Side-chain replacements in a minibinder against a THAP-type domain

A tryptophan, the only one in the target chain, lay at the site examined here, among prolines, phenylalanines and lysine-bearing loops. The target was a THAP-type domain-containing protein from Bilateria, and its partner was a 90-residue minibinder. All structures and effects on binding were computed rather than measured, and they may be mistaken.

Target sequence: MVKRCAHGVCKSDTRYPERLSGGVVFFPFPKPKTQRERCLQWIKQCGRPHSQLNESNITKHKYVCSKHFMNGKPTPEFPNPVNAVQGPNPAKEKLGGCRKSPKKR

Starting binder sequence: SNLRRIIAIIRRMIELLKDASPSKRKRFVKWLDRMLEEIGMGGYSIDDEFLMDNPENGLAMISYFFDHASERELKRIRRKARRLFRELQQ

Predicted starting complex, target first:
């Protein structure tokens, strides 16, 4: 029974429609046994203590809402939610400019 | 469009399944899992209780996943959805 989004400190909750403005949609976790890598990535990106969210307690009752996906939903290109601690673009601290055609202006 | 027609059929199945046996609900979720796998969007922990308790979210979620499918895939899924609906009515 889904009530609240599992991502970080998100307040999206199916019981409180006012928190769901803009057409928020909830997506289930990848199956922990058959999609283990993807499931672990979703757990990692949700940024909660492992005692609260880990692969042993991922059930069909765990969801992440659309606000935490680059395209508003999991897609083959961006299948994981954004990181709750670092946000959508943490690459700046890591290394700037990587490849995006530094000259293509 | 085929997608809109598929969603309409699934809505009617969800309505039917609210009063249905656990085995019929399990058949529906298995079918949905299979359809999603056929279009490359499989592997999610879909829950029949969530779909029954939150039908508009469930339909939106399914629509977002099926948006990945080609028109030929949607046409096939539509035929299979009609068939499943008839079987669930029995």
């Amino acid at each position: 029974m889904v009530k609240r989004c599992a991502h970080g400190v998100c307040k999206s909750d199916t019981r409180y429609p006012e928190r769901l403005s803009g057409g928020v949609v909830f997506f289930p976790f990848p199956k922990p046994k058959t999609q283990r890598e993807r499931c672990l990535q979703w757990i990692k990106q949700c940024g909660r203590p492992h005692s609260q969210l880990n692969e042993s307690n991922i059930t069909k009752h765990k969801y992440v809402c659309s606000k935490h996906f680059m395209n508003g939903k999991p897609t083959p290109e961006f299948p994981n939610p954004v990181n709750a601690v670092q946000g959508p673009n943490p690459a700046k601290e890591k290394l700037g400019g990587c490849r995006k055609s530094p000259k293509k202006r | 469009s085929n997608l809109r027609r598929i969603i309409a059929i699934i809505r009617r199945m969800i309505e039917l399944l609210k009063d249905a046996s656990p085995s019929k609900r399990k058949r529906f979720v298995k079918w949905l899992d299979r359809m999603l796998e056929e279009i490359g969007m499989g592997g999610y922990s879909i829950d029949d209780e969530f779909l029954m308790d939150n039908p508009e979210n469930g339909l939106a979620m399914i629509s977002y996943f099926f948006d990945h499918a080609s028109e030929r895939e949607l046409k096939r899924i539509r035929r299979k959805a009609r068939r499943l609906f008839r079987e669930l009515q029995q």

In the starting model, a binder loop containing Gly43, Tyr44 and Ser45 ran along target Pro28 to Lys31. The binder's fourth helix lay against target Val25, Phe26, Phe27, Lys73 and Pro74. Each variant was made from the current lead, the best design up to that point, and compared with it. All replacements were in the binder.

The first variant carried S45M. Binder Ser45, in the loop, hydrogen-bonded to the backbone of target Phe29 through both its main chain and its side chain, and touched target Lys60. Predicted binding placed S45M above the starting design. Methionine gave up the side-chain hydrogen bond, kept the main-chain one and lay against target Lys31, Pro32, Thr59 and Lys60. The broader packing probably outweighed the lost bond, and this variant became the current lead.

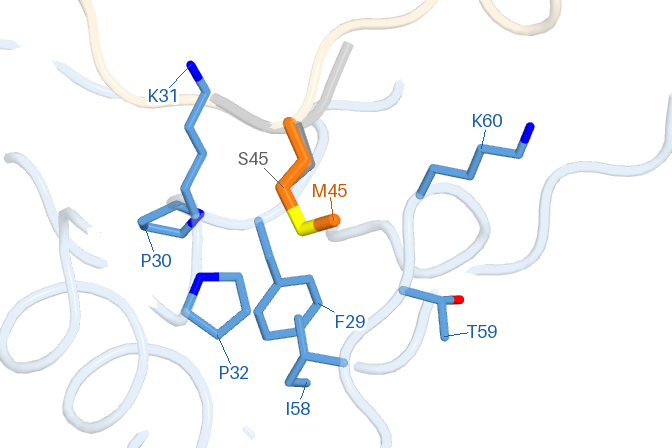
S45M beside target Phe29, Lys31, Pro32, Thr59 and Lys60, with the old side chain gray, the new one orange and target residues blue. Each close-up shows one of several predicted models, with close polar atoms joined by dashes; the description keeps to bonds found in a majority of the models.

N54D changed a loop asparagine that only grazed target Thr14. Incorporating it was not expected to alter affinity appreciably, and it was set aside. The aspartate formed a salt bridge with target Lys3, which binder Asn57 now also touched. The cost of stripping water from two charges may have offset their attraction.

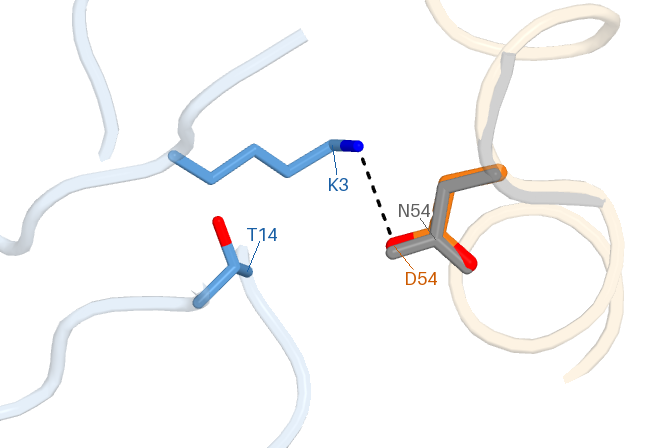
N54D with target Lys3 and Thr14.

D47H and E49P were made together. Binder Asp47, in the loop, formed a salt bridge with target Lys60, and binder Glu49, in the third helix, rested on target Met1. The pair was judged a probable large loss for binding. No reliable bound arrangement emerged, so new contacts could not be assigned. Removing two acids near a lysine and placing proline in a helix were both plausible causes.

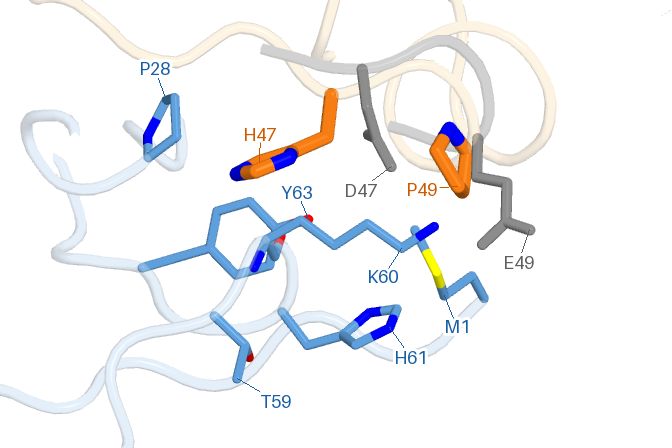
D47H and E49P laid onto the lead's pose, with target Met1, Lys60, His61 and Tyr63.

I39V shortened a second-helix isoleucine that had no persistent contact with the target. Introducing it was predicted to raise binding, and it joined S45M in the current lead. Valine only brushed target Pro76, but binder Met41 gained contact with target Pro74 and Thr75, and binder Asp53 hydrogen-bonded to the backbone of target Met1. Binder Gly42 and His68 lost contacts with target Arg38 and Thr75, respectively. The benefit was probably indirect, arising as neighboring residues resettled.

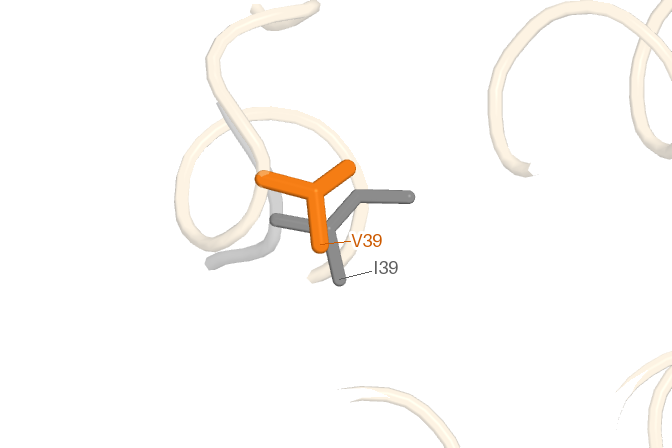
I39V, with no target residue near enough to be drawn.

A60M and Y64W enlarged two residues of the fourth helix, where the alanine touched target Val25 and the tyrosine touched target Val25, Phe27 and Lys73. Together they likely disfavored complex formation, and strongly so. Both new side chains kept the same partners, although binder Asp67 no longer packed against target Lys73. The contacts explained little of so large an effect; crowding was possible, but neither replacement could be singled out.

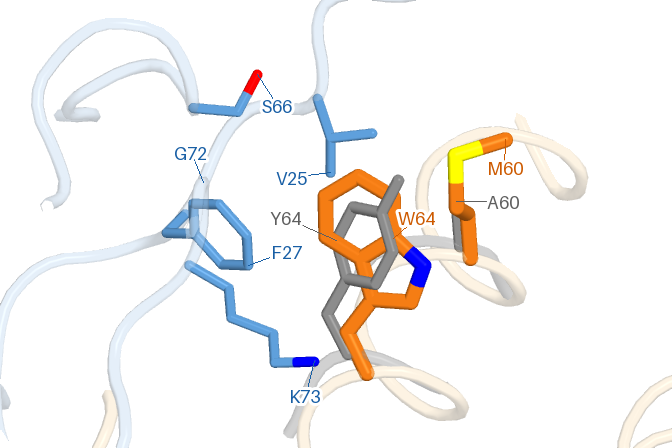
A60M and Y64W with target Val25, Phe27 and Lys73.

The next variant combined G40N, at a loop glycine in marginal contact with target Arg38, and F65A, at a fourth-helix phenylalanine seated on target Phe27 and Pro74. The calculation placed it far below the current lead. Neither new residue held a steady contact, and binder Met41, Asp47 and Asn57 each lost some packing. Removing a ring from a nonpolar patch was a likely cause, though the loop may also have needed its glycine.

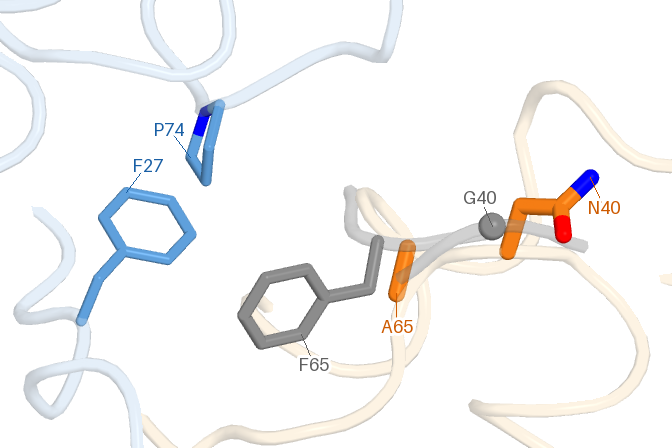
G40N and F65A with target Phe27 and Pro74.

D67P replaced a fourth-helix aspartate that lay against target Lys73 and paired with its charge. Incorporating proline was predicted to reduce affinity. The position lost steady contact with the target, and binder Met41 parted from target Pro74. The missing salt bridge could have been responsible, as could distortion of the helix by a residue with no amide hydrogen.

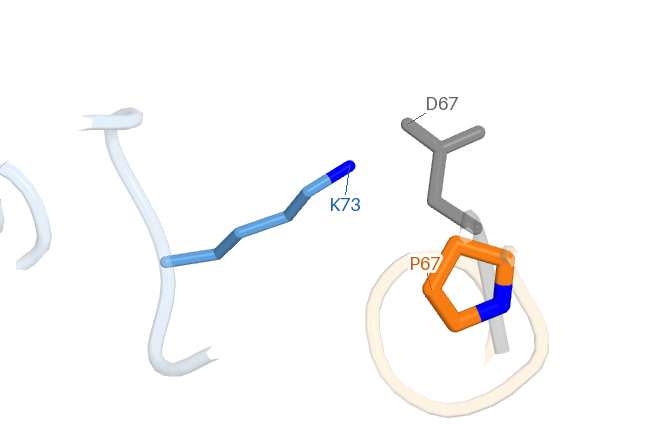
D67P with target Lys73.

H68F altered the loop just after that helix, where histidine rested on target Pro76. The variant was assessed as probably a worse binder. Phenylalanine reached target Lys73, Thr75 and Pro76, and its backbone hydrogen-bonded to target Lys100. However, binder Met41 and Asp67 lost packing against target Pro74 and Lys73, and binder Asp53 lost its bond to target Met1. The ring seemed to gain contacts at the expense of other residues.

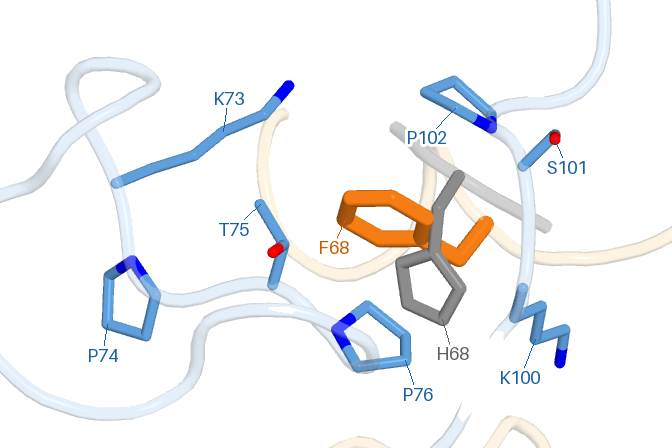
H68F with target Lys73, Thr75, Pro76 and Lys100.

E49W and Y64T changed the glutamate beside target Met1 and the tyrosine spanning target Val25, Phe27 and Lys73. Introducing both was expected to lower binding sharply. Tryptophan touched target Met1, Lys60, His61 and Tyr63 and hydrogen-bonded to the histidine, whereas threonine contacted only target Lys73. Uncovering the nonpolar patch or removing the acid near target Lys60 may have outweighed the added contacts, but the two effects were not separated.

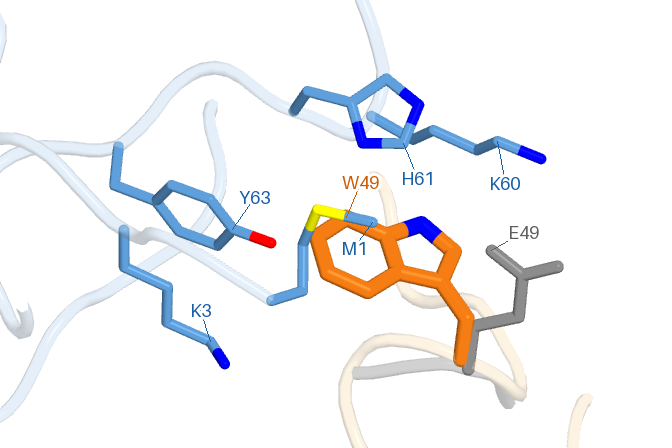
E49W with target Met1, Lys60, His61 and Tyr63.

G43F added a ring to the loop glycine that shared a main-chain hydrogen bond with target Lys31. In the model, it likely disfavored complex formation. The bond survived and the ring met target Gln35 and Arg38, but binder Tyr44 lost its hydrogen bond to that arginine and binder Met41 left target Pro74 and Thr75. The loop apparently shifted to fit the side chain, and its new contacts did not compensate.

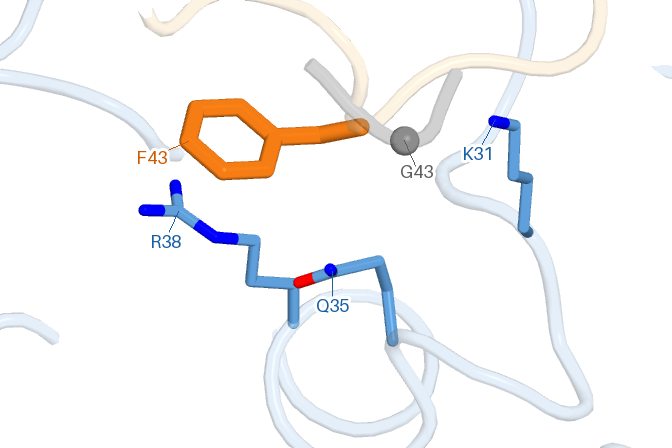
G43F with target Lys31, Gln35 and Arg38.

D47N and E49K neutralized the aspartate paired with target Lys60 and reversed the charge of the glutamate beside target Met1. The prediction put this variant far below the current lead, and it could not be positioned on the target with confidence. Exchanging two negative charges for one positive charge near a lysine probably removed an attraction, consistent with the earlier double replacement at these positions.

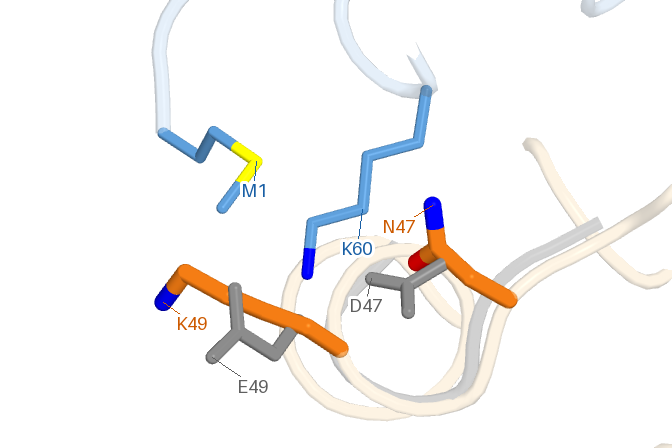
D47N and E49K laid onto the lead's pose, with target Met1 and Lys60.

I46S put a small polar residue in place of a loop isoleucine that scarcely reached target Pro28. Incorporating it was computed to reduce affinity greatly, and no dependable model of the complex resulted. So slight an original contact could not explain this. The isoleucine may instead have braced the loop against the binder's own core.

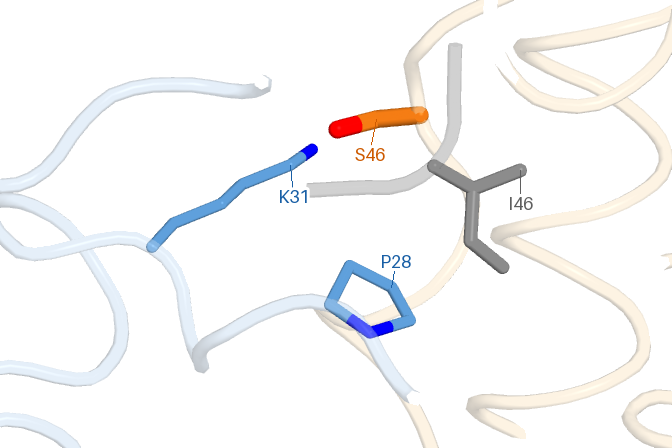
I46S laid onto the lead's pose, with target Pro28 and Lys31.

D47W changed only the loop aspartate that bridged to target Lys60. It was rated as probably a weaker binder than the current lead. Tryptophan lay against target Met1, Lys60 and His61 but formed no salt bridge, and binder Asp53 and Asn57 lost contacts with target Met1 and Val25, respectively. Charge pairing appeared to be worth more here than added surface.

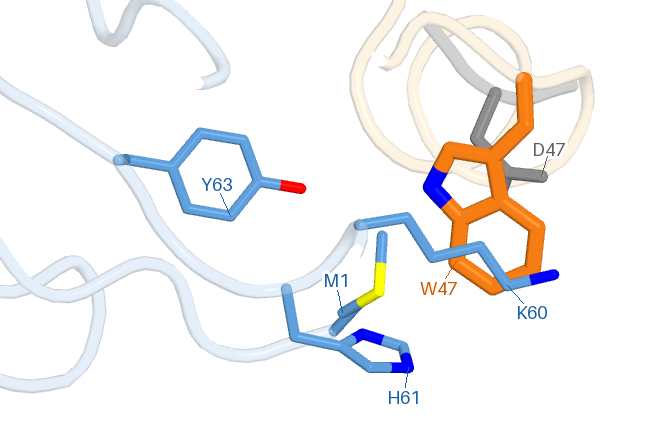
D47W with target Met1, Lys60 and His61.

F50I replaced a third-helix phenylalanine that touched target Lys3 and Tyr63. Introducing it was predicted to leave binding essentially intact, and the current lead was kept. Isoleucine retained target Tyr63 and exchanged target Lys3 for Lys60, while the salt bridge from binder Asp33 to target Lys31 disappeared. An aromatic ring therefore seemed dispensable at this position.

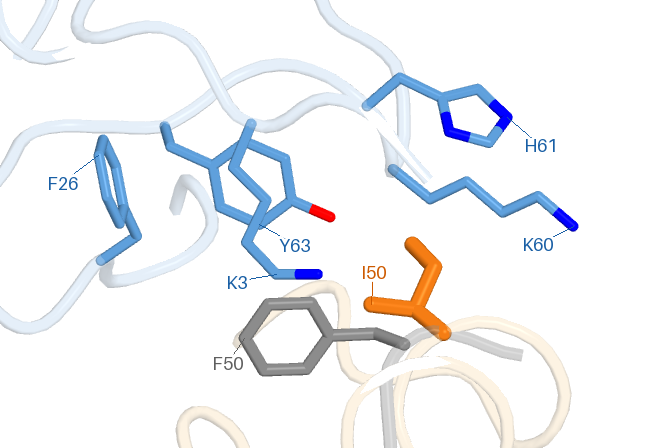
F50I with target Lys3, Lys60 and Tyr63.

I46L exchanged the isoleucine at the edge of target Pro28 for its isomer. The replacement likely left the modelled complex about as favorable as before and was not carried forward. Leucine made the same faint contact. Set beside the serine variant, this suggested that the position needed nonpolar bulk more than a particular branching pattern.

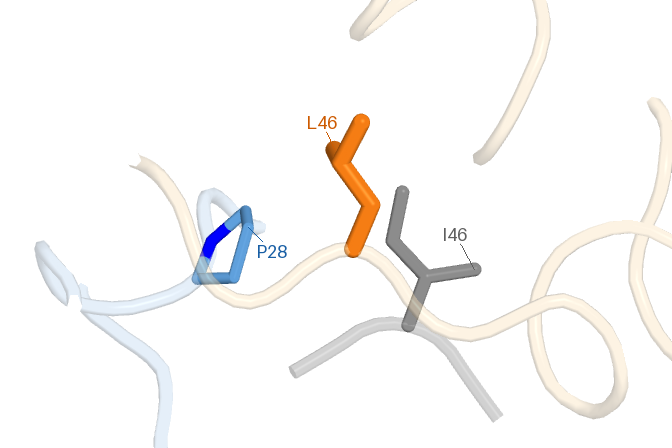
I46L with target Pro28.

A60L enlarged the fourth-helix alanine facing target Val25. Its predicted binding was about level with that of the current lead, which was retained. Leucine kept that contact and binder Phe65 gained target Pro28, but binder Asn57 lost its contact with target Val25 and its hydrogen bond to target Phe26. The gains and losses may have cancelled. Tolerance of leucine hinted, without proving, that Y64W was the costlier partner of A60M.

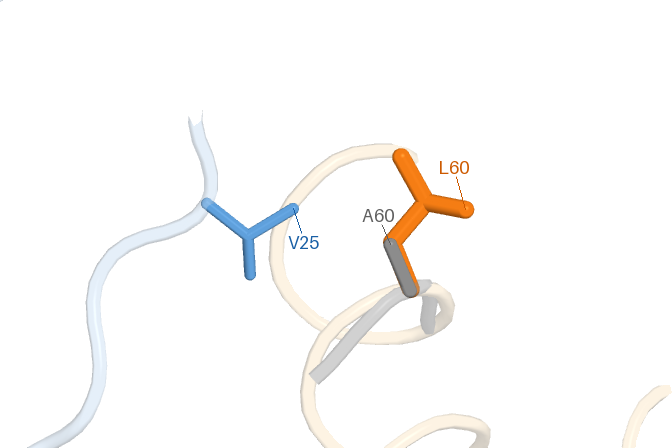
A60L with target Val25.

F50M was combined with N54D. In the current lead, the phenylalanine touched target Lys3 and Tyr63, and the asparagine had no stable partner on the target. Incorporating both was predicted to boost affinity, and the variant became the current lead. Methionine settled against target Pro28 and Tyr63, while aspartate formed a salt bridge with target Lys3, which binder Asn57 also met. Binder Asp33, Asp53 and Asn57 each lost a contact elsewhere. Methionine may have freed the lysine to pair more favorably, but N54D had been neutral in an earlier lead and F50M was never tested alone, so credit could not be assigned.

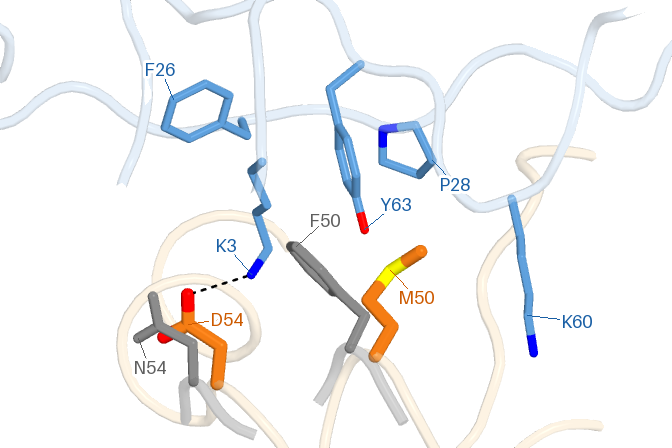
F50M and N54D with target Lys3, Pro28 and Tyr63.

Y64E placed an acid where tyrosine covered target Val25, Phe27 and Lys73. It was classed as probably a neutral change in predicted binding and was not adopted. Glutamate lost the valine, still touched the other two residues and formed a salt bridge with the lysine. The ion pair plausibly made up for the reduced packing.

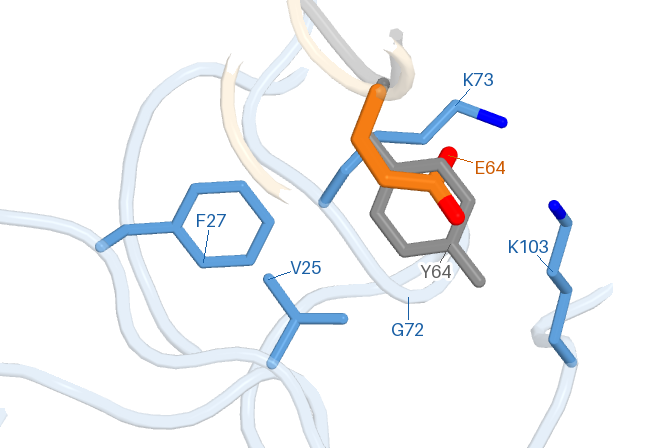
Y64E with target Val25, Phe27 and Lys73.

The best design overall carried I39V, S45M, F50M and N54D. It was predicted to bind far better than the starting design, and its interface was modelled with confidence.

Final binder sequence: SNLRRIIAIIRRMIELLKDASPSKRKRFVKWLDRMLEEVGMGGYMIDDEMLMDDPENGLAMISYFFDHASERELKRIRRKARRLFRELQQ

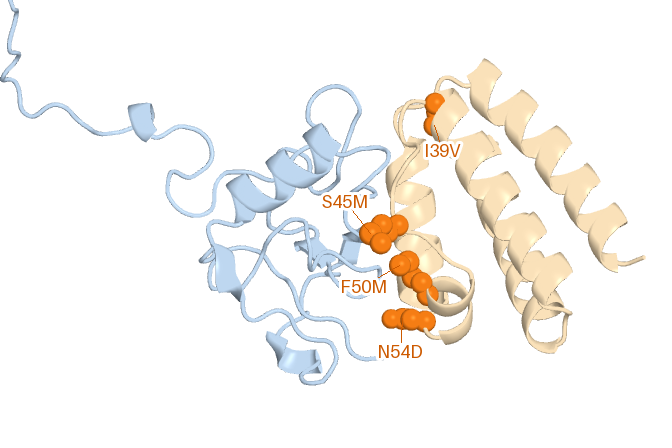
The whole final complex, with the target pale blue, the binder pale orange and side chains that differ from the start as orange spheres.

Taken together, the predictions favored a binder loop that made main-chain hydrogen bonds to target Phe29 and Lys31, with glycine at position 43 and methionine rather than serine at 45. Binder Tyr44, which was never varied, lay on target Pro28, Pro30 and Trp42. Valine at binder position 39 and a bulky aliphatic residue at 46 appeared to support this loop indirectly. The favored design also had aspartates at 47 and 54, facing target Lys60 and Lys3, and glutamate at 49 as a second partner for target Lys60. The acid at 54 accompanied a gain only alongside methionine at 50, which lay against target Pro28 and Tyr63.

Along the fourth helix, the favored arrangement kept nonpolar binder Met61 and Phe65 over target Phe27, and binder Asp67 beside target Lys73. Binder position 60 accepted alanine or leucine, and position 64 tyrosine or glutamate. The predictions argued against losing the acid at 47, against serine at 46 or proline at 67, and, less certainly because the replacements were paired, against alanine at 65 and tryptophan or threonine at 64. They also disfavored phenylalanine at 43 or 68 and tryptophan at 47, each of which touched more of the target while existing contacts were lost.